# Editing a minibinder against a YceI family protein

The target is a YceI family protein from Ekhidna sp.

Target sequence: MALYIRVVLLLFITNSAYAQLHFHPERSSMKITGTSSLHDWEMTVNEFNVTGVITHTQVQNLKATIKAKSMESGKSIMDDKAYDAVQADDYPEIIFSAKTLQISGNSIVGKGNLVIGGESRVIDLDAVIVKSGTEMQIQGKVPLKMSDFNITPPTAMFGTLKTGDEVVIHYDIFLTK

Starting binder: QHVTEEQRQEFLKEADFILGDLKEETAAVARTGSPKDIRILESVEKWVTIMYGLAEKYNIKVN

Backbone model:
Amino acid sequence: MALYIRVVLLLFITNSAYAQLHFHPERSSMKITGTSSLHDWEMTVNEFNVTGVITHTQVQNLKATIKAKSMESGKSIMDDKAYDAVQADDYPEIIFSAKTLQISGNSIVGKGNLVIGGESRVIDLDAVIVKSGTEMQIQGKVPLKMSDFNITPPTAMFGTLKTGDEVVIHYDIFLTK
Amino acid sequence: QHVTEEQRQEFLKEADFILGDLKEETAAVARTGSPKDIRILESVEKWVTIMYGLAEKYNIKVN
């Protein structure tokens, strides 16, 4: 009886152990979009990492880390303005963290902290599981305002070209268990 | 003349960026002939006018 109870407890412990997420950066993508008085703009995030743990009902200890100077638009002047706006020299990483996110059907939902330029804000995350199994594909958008992070939207041409305050982070993330 | 050399150089970089975008939009108009062409050409005219107006205001040569 004692040995059976210990074996059952060990099986419960091993069966309820959470799985580390293995992030696939080469298959994943992240983009930032916004507006301006000239045209809509887009930047690709070329270096980011995702870590966390998954259970049947939760994502735990999620951390997404973006290298600020890996944001690229194809135009060096736009890139430099973005780096200045987020203070990339002083804050080289943009970080999202969430202690617990809930998995409900094909949705991952909850709240986390987004830090840009040293400013932390609680944001809602509402991601979609578009593929699950041995490999997961997770997609979503994070709409935000630069002003909520005390970022003044960049300008050009002595202020006549203005960028919009609202931006959207788009992510498409591939993970394995 | 009330702009610094740094402001002059930044304006010239920004103008070069905008002229590049306008050149691409103009080339797209010539290639496609789409119904959006009027709005694209109006946008090009607007920003060329703004750019040269600012250059004149601040005595900055743009070529």

All structures and binding effects described here are computed, and none has been tested experimentally.

## Step 1: Glu10→Ser + Tyr58→His

This pair is predicted to be severely damaging. In the starting binder, Glu10 on helix 1 forms a salt bridge with target Lys81, and Tyr58 on helix 2 packs against target Phe158. The variant has no reliable pose, so either loss could be responsible. The starting design remains the incumbent.

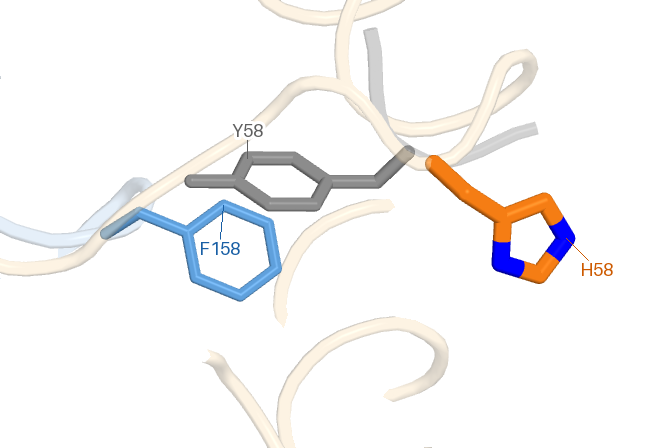
Tyr58→His overlaid on the earlier pose beside target Phe158, with the old side chain gray, the new one orange and the target blue. Only one of the repeated predictions is pictured each time, with dashes for its possible hydrogen bonds; the description keeps to bonds found in a majority of the models.

## Step 2: Glu10→Gln + Glu14→Arg

These edits are expected to reduce affinity sharply and are dropped. Glu14, on helix 1, pairs with target Lys81, lies against Ile77 and Ala156, and hydrogen-bonds to the Met157 backbone. No dependable complex emerges. Arginine could repel the lysine, though the two edits are not separated here.

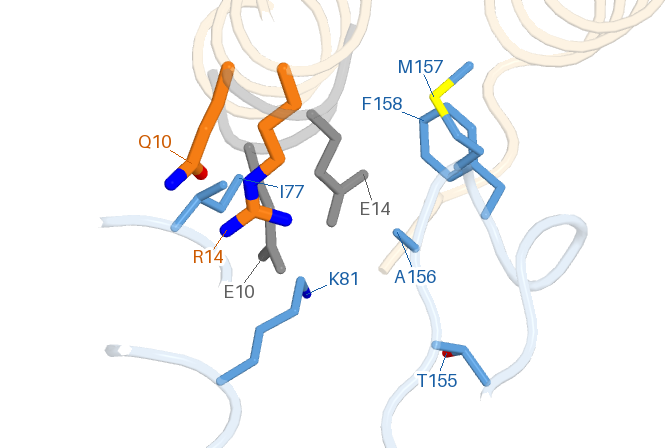
Glu10→Gln + Glu14→Arg on the earlier pose, near target Ile77, Lys81 and Met157.

## Step 3: Gln7→Glu

Gln7→Glu is predicted to be tolerated, with no real change. Both side chains only graze target Phe158, so the added charge seems to have little to act on. The incumbent keeps Gln7.

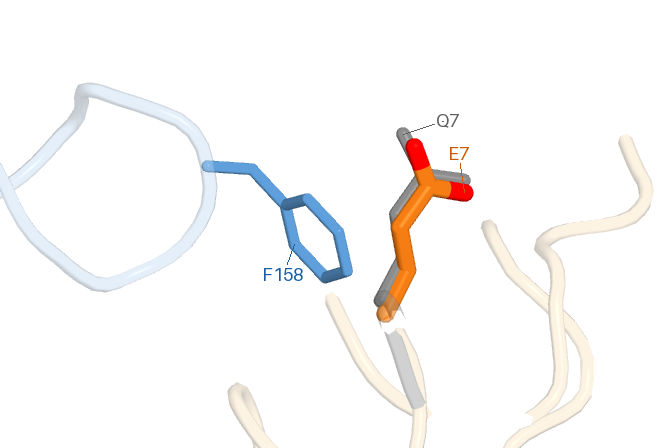
Gln7→Glu beside target Phe158.

## Step 4: Glu10→Tyr

Tyrosine here is expected to reduce affinity. It trades the salt bridge to target Lys81 for packing on Ile77, while binder Ile18 picks up target Leu38. Whether the lost charge or the added bulk matters more is unclear. The edit is set aside.

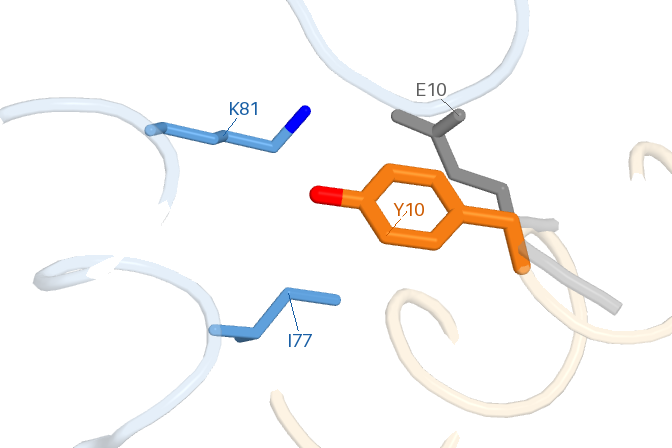
Glu10→Tyr with target Ile77 and Lys81.

## Step 5: Glu10→Gln + Leu22→Val

Together these are predicted to be strongly advantageous, and the variant becomes the incumbent. Gln10 gives up the salt bridge and merely brushes target Ile77 and Lys81. Position 22, on helix 1, has no lasting target contact before or after.

Elsewhere, binder Glu14 now packs on target Met157, binder Phe17 reaches target Leu38, and binder Glu24 pairs with target Lys75. Binder Ile18 and Leu54 lose target Leu161 and Thr160, respectively. The helices may have settled slightly differently, but neither edit can be credited alone. The presence of Gln10 does point to Arg14 as the trouble in step 2.

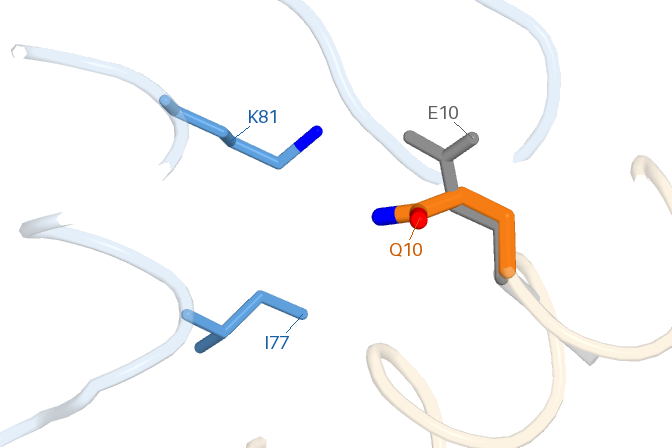
Glu10→Gln with target Ile77 and Lys81.

## Step 6: Asp21→Lys + Glu24→Asp

A large loss of affinity is expected, and the incumbent stands. Both helix 1 acids pair with target Lys75, and Asp21 also hydrogen-bonds to target His39. The variant cannot be placed with confidence. Plausibly, Lys21 brings like charges together while the shorter Asp24 struggles to reach.

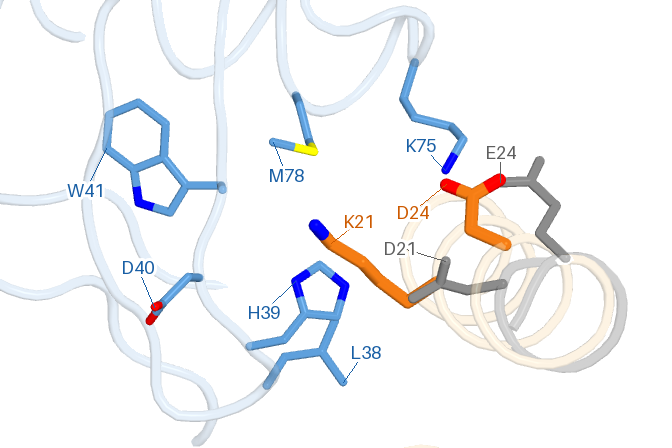
Asp21→Lys + Glu24→Asp on the earlier pose, near target His39 and Lys75.

## Step 7: Trp47→Phe

This edit is predicted to be highly damaging and is discarded. From helix 2, Trp47 covers target Ser37, Leu38, Met157, Thr160 and Leu161 and hydrogen-bonds to the Ser37 backbone. Phenylalanine is smaller and lacks the indole NH, which probably explains why no convincing pose survives.

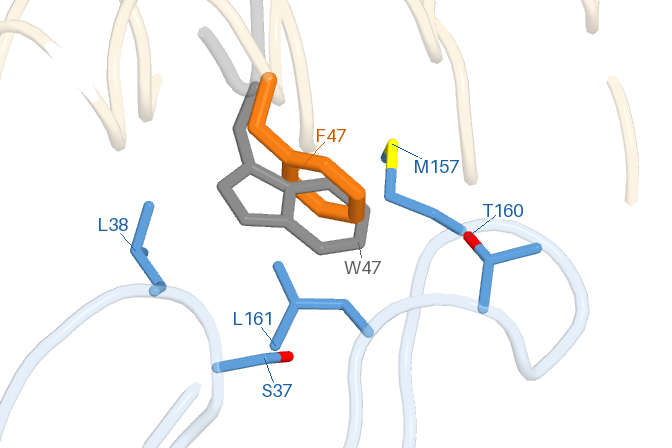
Trp47→Phe on the earlier pose, among target Ser37, Leu38, Met157, Thr160 and Leu161.

## Step 8: Glu14→Tyr

Affinity is expected to fall steeply with Glu14→Tyr, so Glu14 stays. Its carboxylate serves both target Lys81 and the Met157 backbone. A bulky neutral ring is unlikely to reproduce that arrangement, and the binder's position becomes uncertain.

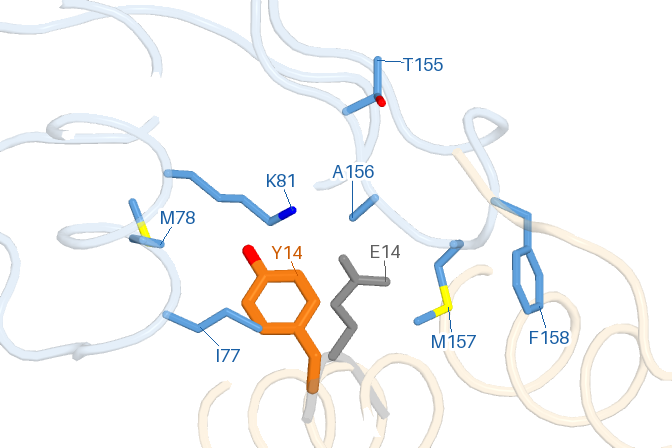
Glu14→Tyr on the earlier pose, near target Ile77, Lys81, Ala156 and Met157.

## Step 9: Ser43→Leu + Trp47→His

The combination is predicted to be very damaging and is not kept. Ser43, on helix 2, hydrogen-bonds to the backbone of target Ser37 and Leu38, which a leucine side chain cannot do. Histidine offers much less nonpolar surface than Trp47. Either could account for the unresolved pose.

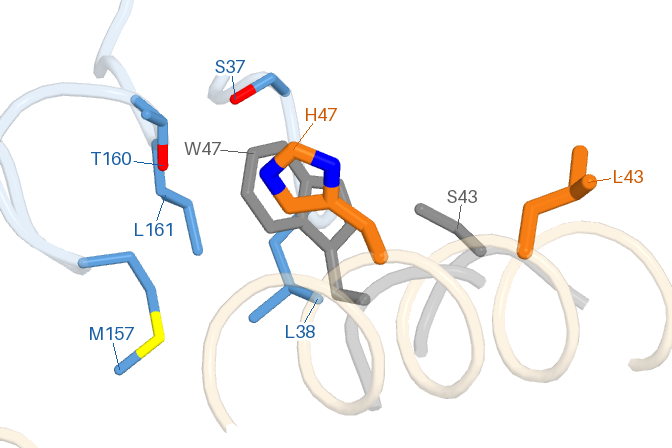
Ser43→Leu + Trp47→His on the earlier pose, near target Ser37, Leu38 and Met157.

## Step 10: Phe11→Tyr + Tyr58→Lys

These two are expected to reduce affinity greatly, leaving the incumbent unchanged. Phe11, on helix 1, rests on target Met157 and Phe158, and Tyr58 also meets Phe158. A hydroxyl and a charge may both be unwelcome in this greasy cluster, but there is no trustworthy pose to check.

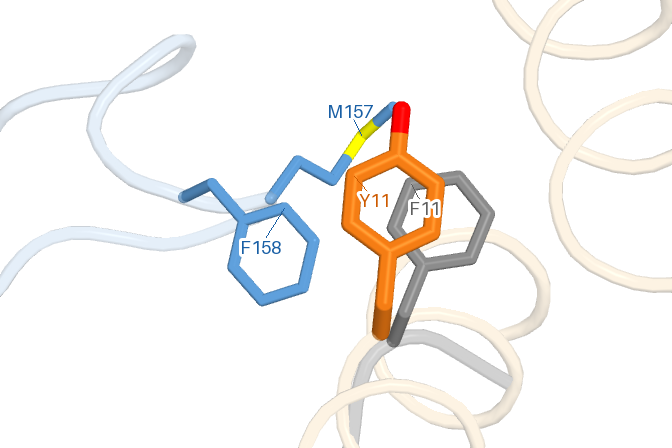
Phe11→Tyr with target Met157 and Phe158.

## Step 11: Glu24→Asp + Leu54→Pro

Heavy damage is predicted for this pair, which is dropped. Glu24 pairs with target Lys75, and Leu54 packs on target Met157. No clear binding mode remains. Proline is the natural suspect because it disrupts helical hydrogen bonding, although the shortened acid may contribute.

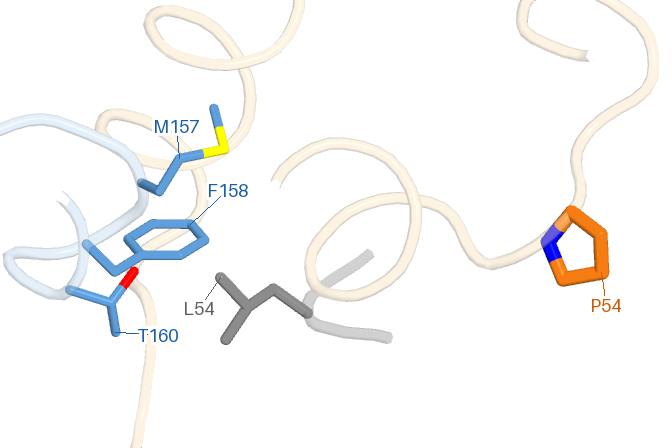
Leu54→Pro on the earlier pose, near target Met157, Phe158 and Thr160.

## Step 12: Gln7→Tyr + Gln10→Tyr

The double tyrosine is expected to reduce affinity drastically, and both glutamines stay. Gln7 only skims target Phe158, and Gln10 skims Ile77 and Lys81. Such slight contacts do not explain the loss of a reliable pose, though step 4 also disfavored Tyr10.

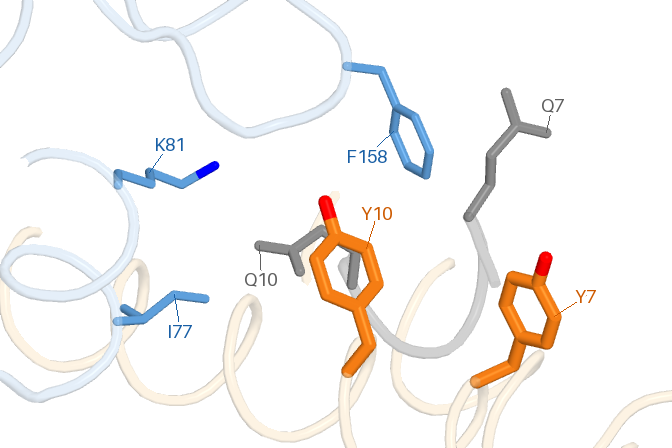
Gln7→Tyr + Gln10→Tyr with target Ile77, Lys81 and Phe158.

## Step 13: Ala15→Asp

Ala15→Asp is predicted to be severely damaging and is discarded. Ala15, on helix 1, makes only glancing contact with target Met157, yet the variant finds no secure placement. Aspartate probably puts a charge in nonpolar surroundings, and it is also a poorer helix former.

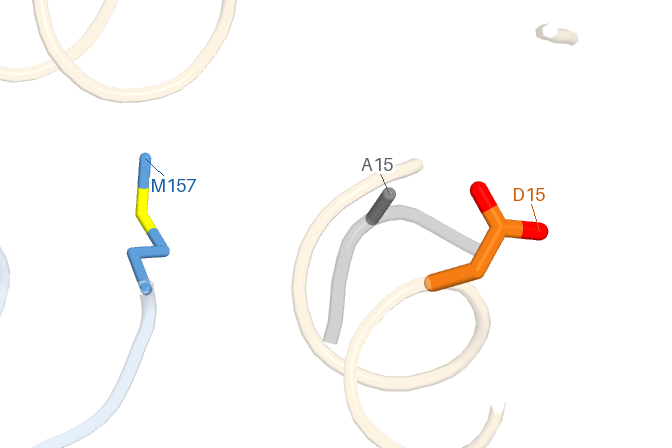
Ala15→Asp beside target Met157.

## Step 14: Ile18→Thr

A sharp drop in affinity is expected here, so Ile18 is retained. It packs on target Met157 from helix 1. Threonine keeps the branching but is smaller and polar, presumably covering the methionine less well, and the modeled complex becomes unreliable.

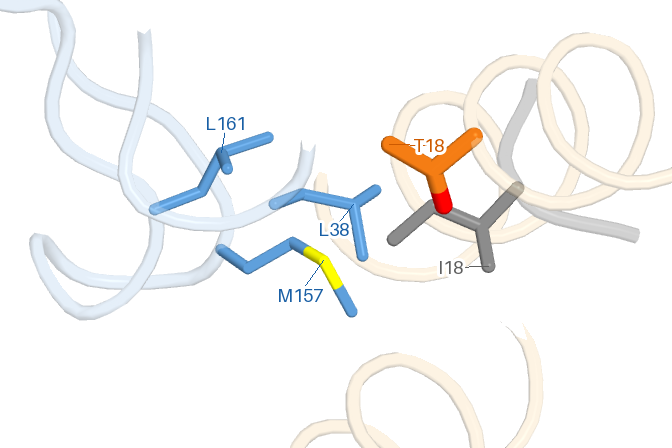
Ile18→Thr with target Leu38, Met157 and Leu161.

## Step 15: Phe11→Leu

Leucine at position 11 is predicted to be highly damaging and is not adopted. Phe11 lies against both target Met157 and Phe158, whereas the variant has no well-defined pose. Hydrophobicity alone seems insufficient, and the ring's size and flat shape probably matter.

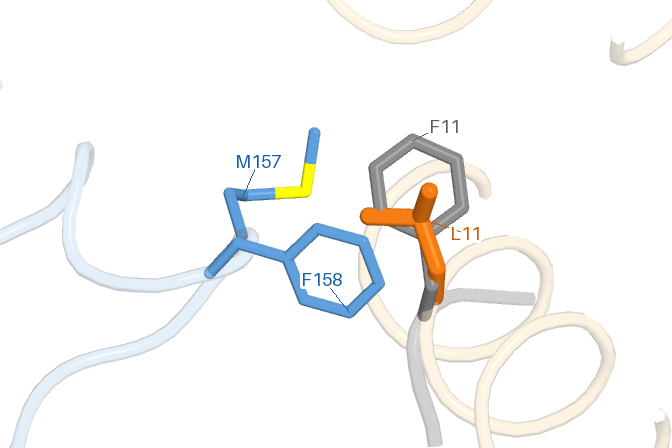
Phe11→Leu with target Met157 and Phe158.

## Step 16: Phe17→Asp

This edit is expected to reduce affinity substantially, and the incumbent holds. Phe17, on helix 1, spans target Leu38, Lys75, Ile77 and Met78. Aspartate gives no credible pose despite the nearby lysine, suggesting that this patch needs nonpolar coverage more than another acid.

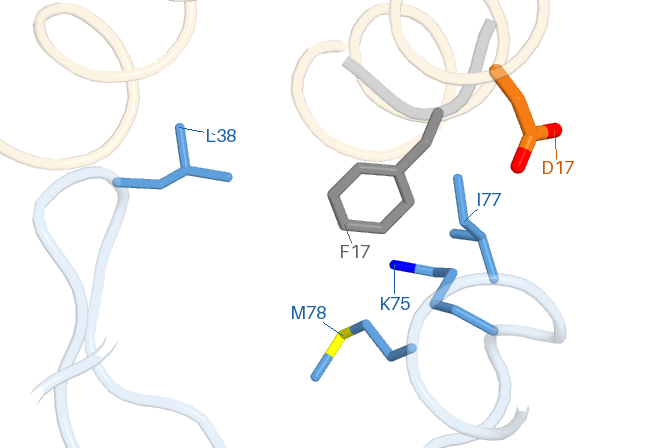
Phe17→Asp on the earlier pose, among target Leu38, Lys75, Ile77 and Met78.

## Step 17: Glu14→Leu + Tyr58→Met

The pair is predicted to be very damaging and is set aside. Leucine cannot make Glu14's polar bonds to target Lys81 and Met157, and methionine removes the ring that meets target Phe158. The pose is indeterminate. Step 8 makes position 14 a likely cause, without clearing Met58.

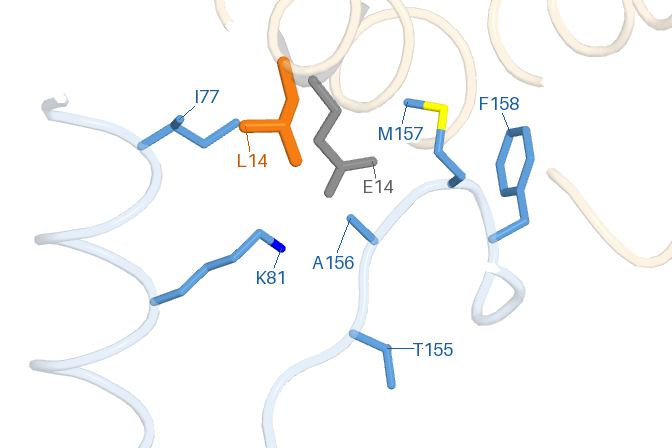
Glu14→Leu on the earlier pose, near target Ile77, Lys81, Ala156 and Met157.

## Step 18: Ile60→Val

Ile60→Val is expected to reduce affinity greatly, so isoleucine stays. From the loop after helix 2, Ile60 packs on target Phe158. Valine may fall short of the ring, though one missing carbon only partly explains why the whole pose becomes doubtful.

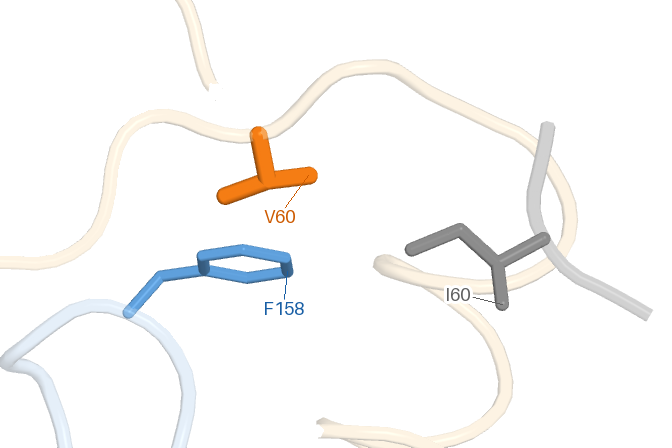
Ile60→Val beside target Phe158.

## Step 19: Glu56→Arg

Glu56→Arg is expected to enhance affinity, and it joins the incumbent. Neither side chain at this helix 2 position makes persistent contact with the target, so the contacts do not explain the gain. An effect on overall charge or helix stability is possible.

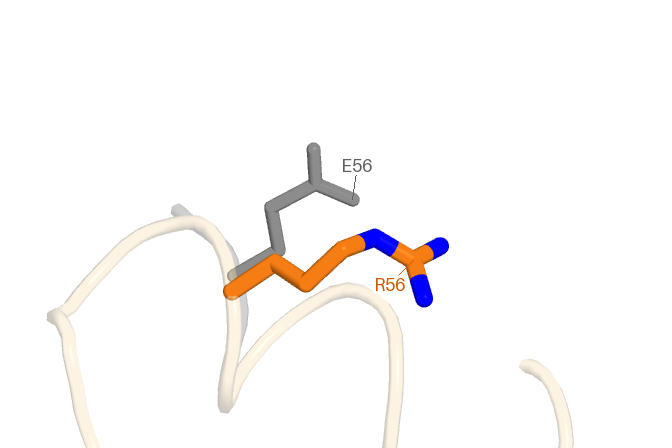
Glu56→Arg, with no target residue close enough to be drawn.

## The resulting design

The best design carries Glu10→Gln + Leu22→Val + Glu56→Arg. It has a confidently modeled interface and is predicted to bind much better than the start.

Final binder: QHVTEEQRQQFLKEADFILGDVKEETAAVARTGSPKDIRILESVEKWVTIMYGLARKYNIKVN

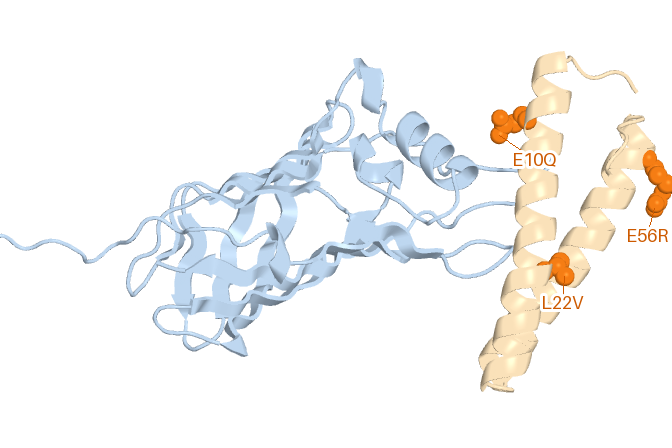
The final complex, with the target pale blue, the binder pale orange and side chains that differ from the start as orange spheres.

## What this target wants

The predictions favor close nonpolar packing around target Met157 and Phe158. The binder supplies it with phenylalanine at 11 and isoleucine at 18 and 60, supported by Val3, Met51, Leu54 and Tyr58, with a small alanine at 15. Binder Trp47 links the target's Ser37 and Leu38 to its Met157 loop, and binder Phe17 covers target Leu38, Lys75 and Ile77.

The favored polar anchors are binder Glu14, for target Lys81 and the Met157 backbone, and binder Asp21 and Glu24, for target Lys75. Binder Ser43 bonds to the target backbone at Leu38. Positions 21, 24, 43, 54 and 58 were changed only in pairs, so their individual requirements are less certain.

The models argue against shrinking the packing residues, adding polarity among them, replacing Glu14, placing tyrosine at 10 or putting proline within a helix. The predicted gains come from positions with little or no target contact, while the central side chains stay as they were.